Designing a nanobody against a Solitalea RES superfamily protein

A tyrosine stands out from one helix of our target, a RES superfamily protein from Solitalea, with leucines and charged side chains nearby. The binder is a nanobody of 112 residues. All structures and outcomes here come from computation, and no affinity has been measured.

The target sequence, possibly one domain of the protein, is: MNIYRISRNPVINNASVEGRWNLGGSYVKYASESRALACMENLVHMGGILPSADYYLLTIELPANYSCLVLKEDQLPKNWRTNLYYTRRLGDDWYEANESLILQVPSCVMSDEYNFLIHAKHEQFQQVRFKTTPFAFDFRVF

The starting nanobody is: EVQLVESGGGLVQAGGSLRLSCVASGIILGNYLTAWYRQPPGNERDWVATIFRRSTLYADSVKGRFTVSRDNAKNTLYLQMNSLEPEDTATYYCWDLTHNIWGQGTLVTVSS

Structure prediction before any mutation:
Amino acid sequence: MNIYRISRNPVINNASVEGRWNLGGSYVKYASESRALACMENLVHMGGILPSADYYLLTIELPANYSCLVLKEDQLPKNWRTNLYYTRRLGDDWYEANESLILQVPSCVMSDEYNFLIHAKHEQFQQVRFKTTPFAFDFRVF
Amino acid sequence: EVQLVESGGGLVQAGGSLRLSCVASGIILGNYLTAWYRQPPGNERDWVATIFRRSTLYADSVKGRFTVSRDNAKNTLYLQMNSLEPEDTATYYCWDLTHNIWGQGTLVTVSS
């Protein structure tokens, strides 16, 4: 199964800054179920400004038997999109437990679509493969 | 087989207290995230509280009145409900996040 990350840094095994589902310093990376969603997840943070930096598309191949904890929107508080204390605590608890490679979460950007947190300290991480290709945003989306 | 069974619901007067129980089988609750949700009549399920490994978070509507606890020896999650209000009338559900398993619920009716 393939998931997709668009980023300036094509490394997936280092520490991350704080995100919606993680505390700062956690070894997690975010990917999306589609290239289009990965693009949208970047765009919402760019303030309508065409970036001048190089970006990369990581095509990430998960092992066939990957362990996953799936969160559905109806299992979260109604205000989960703004309740960052809740989502960060939930993600950190998953990370510290280290019982699955993937935490699959609802996208805050696109309803009924999912993002994936990849646990770089989980034992199955060594079975994760990825390819990096250059990525350019279409200027018309800015 | 993983099951969650709620109990302790019933009819109570406003200002009263109830303690709900959620007994798990097939899993050890102390290792997993669990939550209480409630569904008022004719409405969607609302989040009540979540117990994490090291902390507990509450919905604003119940904070200070409800307390979640866990008894690992009995493999049981509790919801202590104090100062009950008619707006607390609902079916209360226990949820295991890790296995995505809901209990069947227990009805709490708060009369004025």

Numbering runs sequentially along each chain and follows no antibody scheme. At the outset, the nanobody's W47, T50, F52 and L57 gather around that tyrosine, the target's Y86. Each candidate is made from, and compared with, the best design so far, which we call the parent sequence.

We begin with Y to R at position 32, in CDR1. Predicted affinity stands above that of the parent sequence. The tyrosine has no steady contact, whereas the arginine forms a salt bridge with the target's E99, replacing one from binder R53. A long, positive side chain seems to suit this acidic patch, and we keep it.

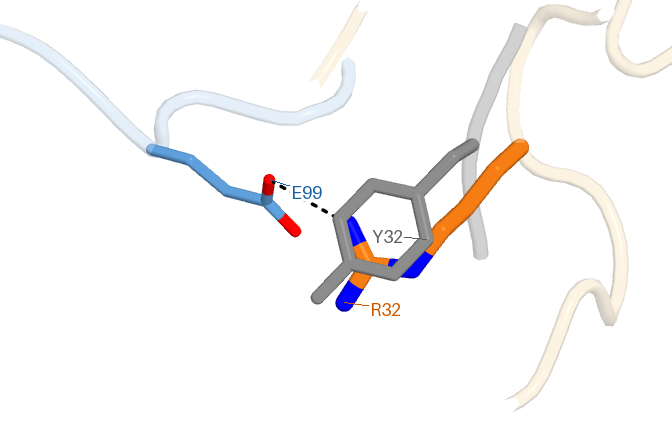
Y to R at position 32 beside target E99, with the old side chain gray, the new one orange and target residues blue. Here and below, any dashes link polar atoms that lie close in one sampled model; the text goes by what most predictions agree on, which may be fewer bonds.

The next candidate pairs L to F at position 57, in CDR2, with L to I at 97, in CDR3. It is predicted to be a far weaker binder. Residue 57 leaves target Y85 and Y86 and only grazes R89, while residue 97 keeps target L90 but loses L69. Both give up hydrophobic packing, so we cannot divide the blame.

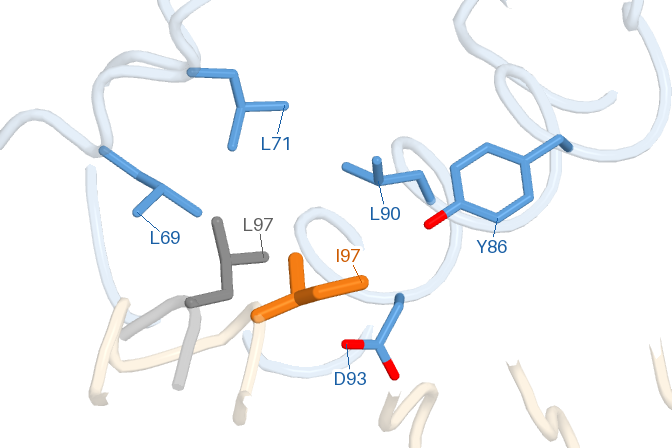
L to I at position 97, with target L69, L71, Y86, L90 and D93.

With L to N at position 33, in CDR1, the nanobody is expected to bind less readily. Both side chains rest against target L90 and D93, so the contacts alone do not explain this. A polar amide is probably a poorer neighbor for L90.

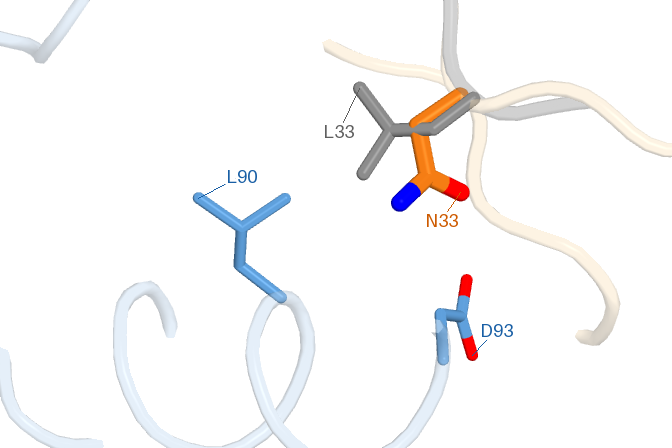
L to N at position 33, with target L90 and D93.

Now take F to D at position 52 and L to E at 57, both in CDR2. Computed affinity falls below the parent's. Both acids form salt bridges with target R89, but their predecessors' packing against target Y85 and Y86 disappears. The charge pairs apparently fail to repay that loss.

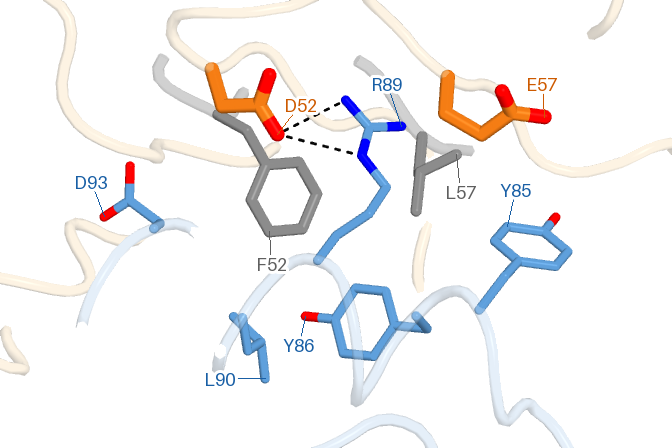
F to D at position 52 and L to E at 57, with target Y85, Y86, R89, L90 and D93.

On its own, L to F at position 57 gives a weaker predicted binder. The ring keeps leucine's contacts with target Y85 and Y86 and adds R89, but binder F52 loses touch with Y86. The bulkier residue may crowd its neighbor.

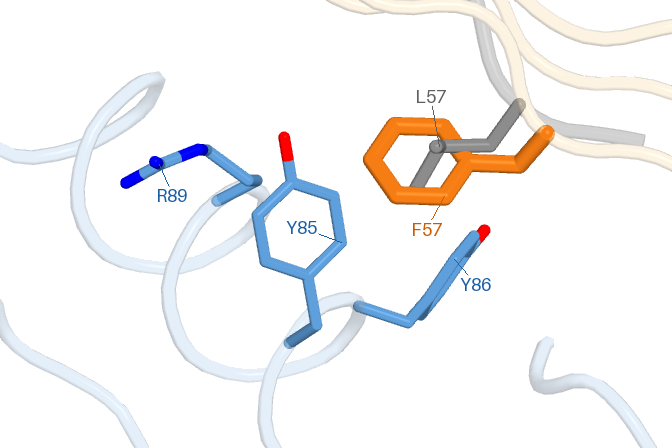
L to F at position 57, with target Y85, Y86 and R89.

After F to Y at position 52, the nanobody is modelled to bind more readily. Phenylalanine lies against target Y86 and R89. Tyrosine keeps R89, trades Y86 for D92 and D93, and hydrogen-bonds to D92 and the backbone of D93. Its hydroxyl plausibly lets one residue both pack and satisfy polar groups on the helix. This becomes the parent sequence.

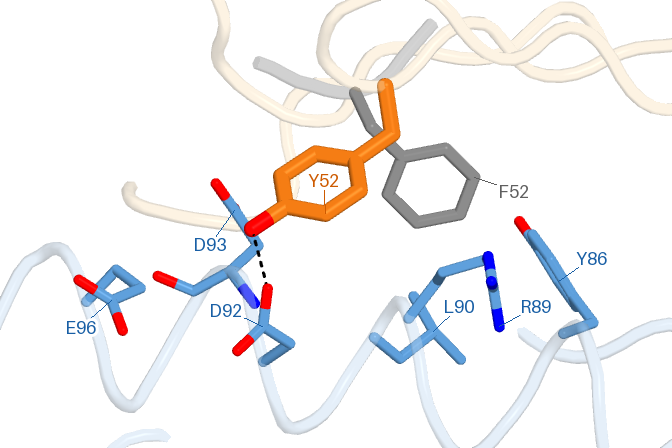
F to Y at position 52, with target Y86, R89, L90, D92, D93 and E96.

Consider W to Y at position 95, in CDR3. Predicted affinity stands far below the parent's. Tryptophan touches target L71, Q75 and L90, while tyrosine only brushes Q75, and binder T50 loses its hydrogen bond to target Y86. A hydroxyl may sit badly near these leucines and unsettle the surrounding contacts.

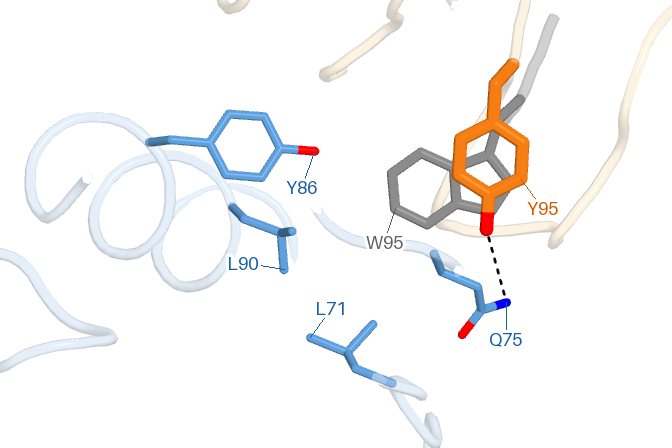
W to Y at position 95, with target L71, Q75, Y86 and L90.

The candidate with T to H at position 50, in CDR2, is computed to be a much weaker binder. Histidine still touches target Y86 but lacks threonine's hydrogen bond to it, and binder W95 and L97 each lose a target leucine. The ring may be too large for this spot.

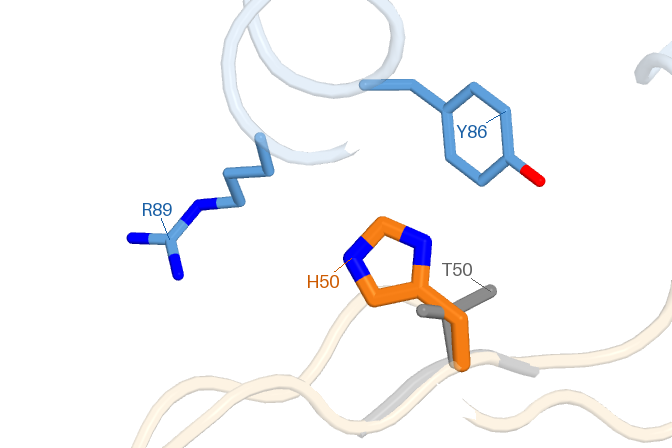
T to H at position 50, with target Y86 and R89.

Given A to Y at position 35, in CDR1, and W to Y at 95, the nanobody is expected to bind far less readily. Alanine lightly touches target Y86, and tryptophan meets L71, Q75 and L90. The candidate cannot be placed reliably, so its contacts are unknown. Since Y95 fares badly alone, we learn little about position 35.

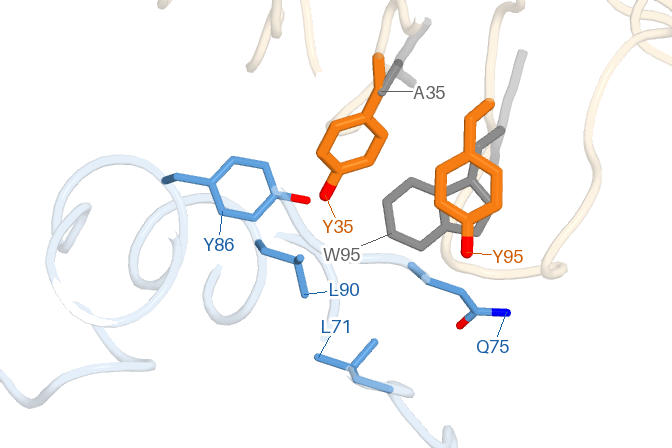
A to Y at position 35 and W to Y at 95, with target L71, Q75, Y86 and L90.

Next come L to K at position 57 and T to V at 98, in CDR3. Modelled affinity lies far below the parent's. Lysine abandons target Y85 and Y86 and scarcely reaches N83. Valine sits against target D93, A97 and E99 but cannot keep threonine's hydrogen bond to D93. Either mismatch could contribute: a charge at an aromatic surface, or a nonpolar group among acids.

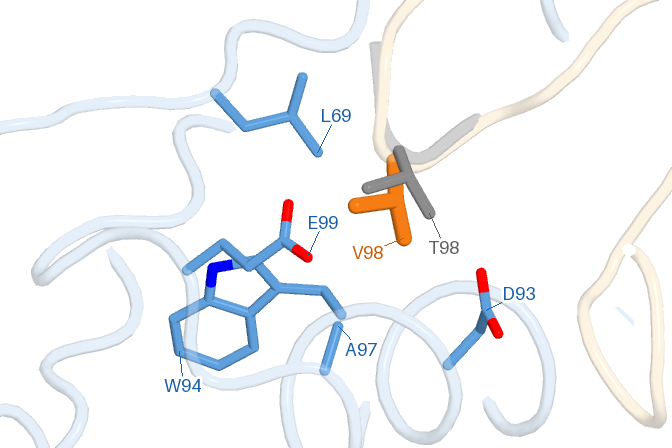
T to V at position 98, with target L69, D93, W94, A97 and E99.

Combining R to I at position 32 with T to K at 50 yields a far weaker predicted binder. In the parent, R32 pairs with target D93 and touches A97, while T50 hydrogen-bonds to Y86. No trustworthy pose emerges for the candidate, so we can only suspect the lost charge at 32, the long lysine at 50, or both.

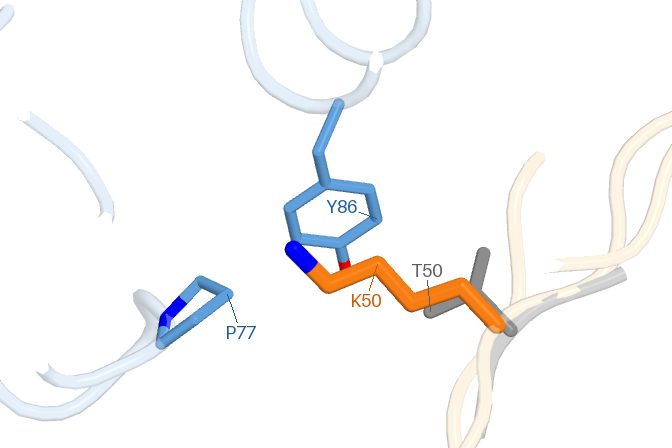
T to K at position 50, with the variant laid onto the earlier design's pose near target P77 and Y86.

With L to H at position 97, the nanobody is predicted to bind much less readily. Leucine nestles among target L69, L71, L90 and D93. Histidine exchanges all of this for a hydrogen bond to the backbone of target V70, evidently poor compensation for leaving a hydrophobic cluster.

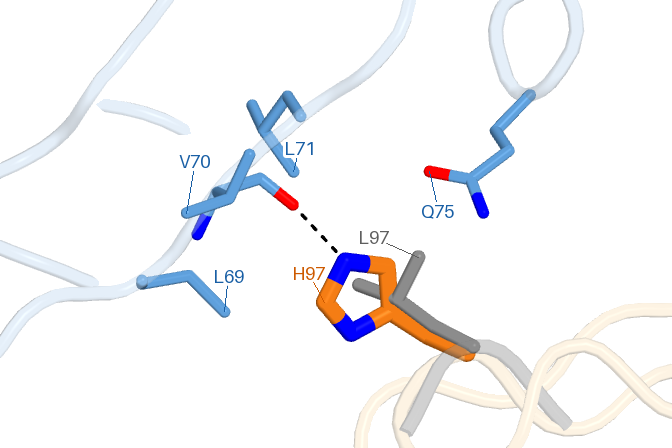
L to H at position 97, with the old binder laid onto the new pose near target L69, V70, L71 and Q75.

We turn to L to F at position 33. Computed affinity rises above the parent's. Phenylalanine retains leucine's contacts with target R89, L90 and D93 and also reaches Y86, whose hydrogen bond passes from binder T50 to Y37. The larger nonpolar side chain probably fills this space better, consistent with asparagine's poor showing. We carry F33 forward.

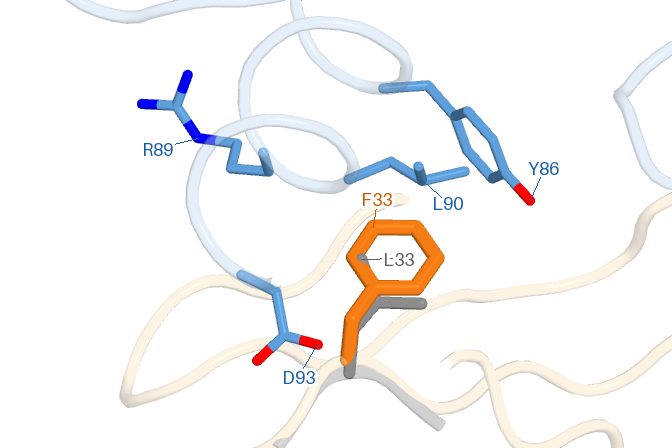
L to F at position 33, with target Y86, R89, L90 and D93.

The candidate with S to D at position 55, in CDR2, and T to R at 98 is a stronger predicted binder. Both old residues make only glancing contact. Now D55 forms a salt bridge with target R89, and R98 forms one with target E99. Each complements the local charge, though neither is tested alone. Both enter the parent sequence.

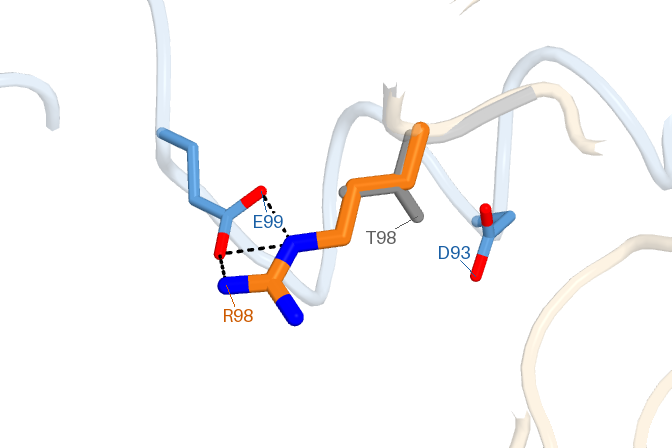
T to R at position 98, with target D93 and E99.

After F to L at position 33 and L to F at 57, the nanobody is expected to bind less readily. Residue 33 loses target Y86 and R89, while residue 57 keeps the same partners. This agrees with the earlier single edits at both positions.

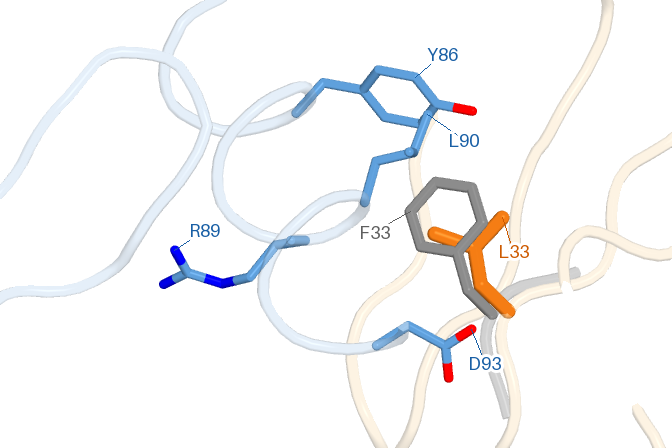
F to L at position 33, with target Y86, R89, L90 and D93.

Now try W to V at position 95. Predicted affinity stands about level with the parent's, which we retain. Valine gives up target L71 and L90 and finds no steady partner, while binder F33 and R53 gain polar contacts elsewhere. The contacts do not readily explain why valine is tolerated when tyrosine, in an earlier parent, is not. Tryptophan's packing appears dispensable here.

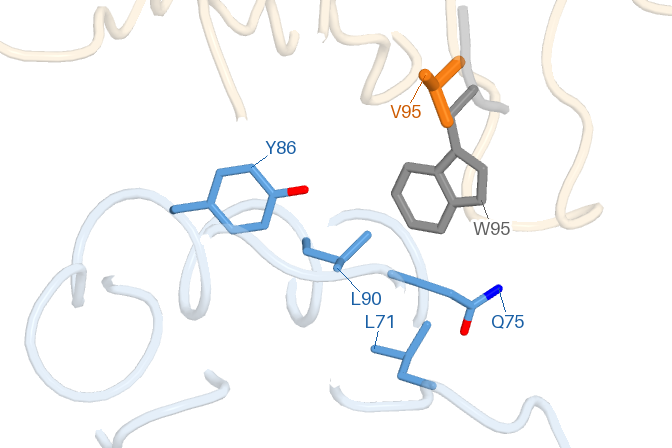
W to V at position 95, with target L71, Q75, Y86 and L90.

Take R to N at position 98 with N to D at 100, both in CDR3. This is a weaker binder in the prediction. Residue 98 swaps its salt bridge with target E99 for a hydrogen bond to D93, and binder R32 loses E99 too. Residue 100 keeps target Q75 but loses the backbone of V70. Both edits make the binder more negative near an acidic patch, which may explain the decline.

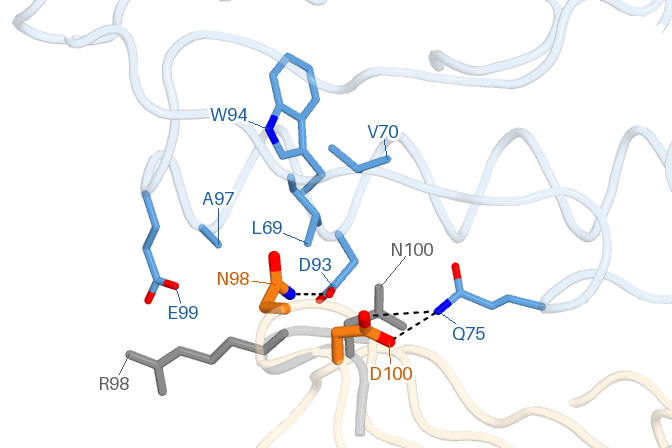
R to N at position 98 and N to D at 100, with target L69, V70, Q75, D93, W94, A97 and E99.

The best design overall carries R32, F33, Y52, D55 and R98. It has a confidently modelled interface and is predicted to bind far better than the start.

Its sequence is: EVQLVESGGGLVQAGGSLRLSCVASGIILGNRFTAWYRQPPGNERDWVATIYRRDTLYADSVKGRFTVSRDNAKNTLYLQMNSLEPEDTATYYCWDLRHNIWGQGTLVTVSS

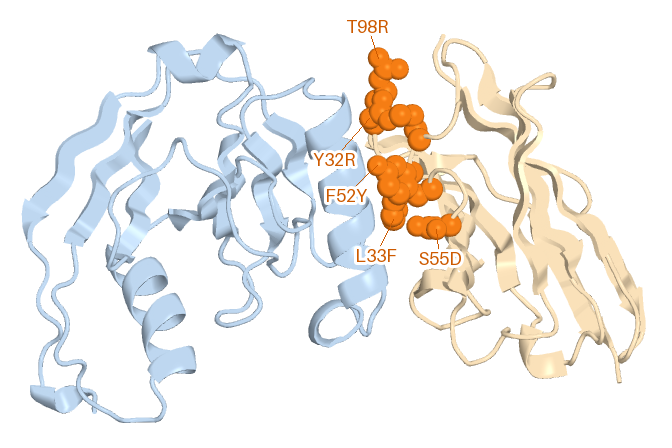
The final complex, with the target pale blue, the binder pale orange and side chains that differ from the start as orange spheres.

For this target, the predictions favor a well-fitted hydrophobic center over Y85, Y86, L90 and L69. On the binder, that means phenylalanine at 33, leucines at 57 and 97, and the small threonine at 50, supported by the unedited Y37 and W47. Around that center they favor tyrosine at 52 for target D92 and D93, and arginine at 32 for D93 and E99. Aspartate at 55 and arginine at 98 are favored as a pair, facing target R89 and E99.

They disfavor asparagine at 33, histidine at 50 or 97, phenylalanine at 57 and tyrosine at 95, although 95 accepts valine as well as tryptophan. Charges at 57 fare poorly too, but appear only alongside other edits. In these models, added salt bridges accompany improvement when the hydrophobic packing stays in place.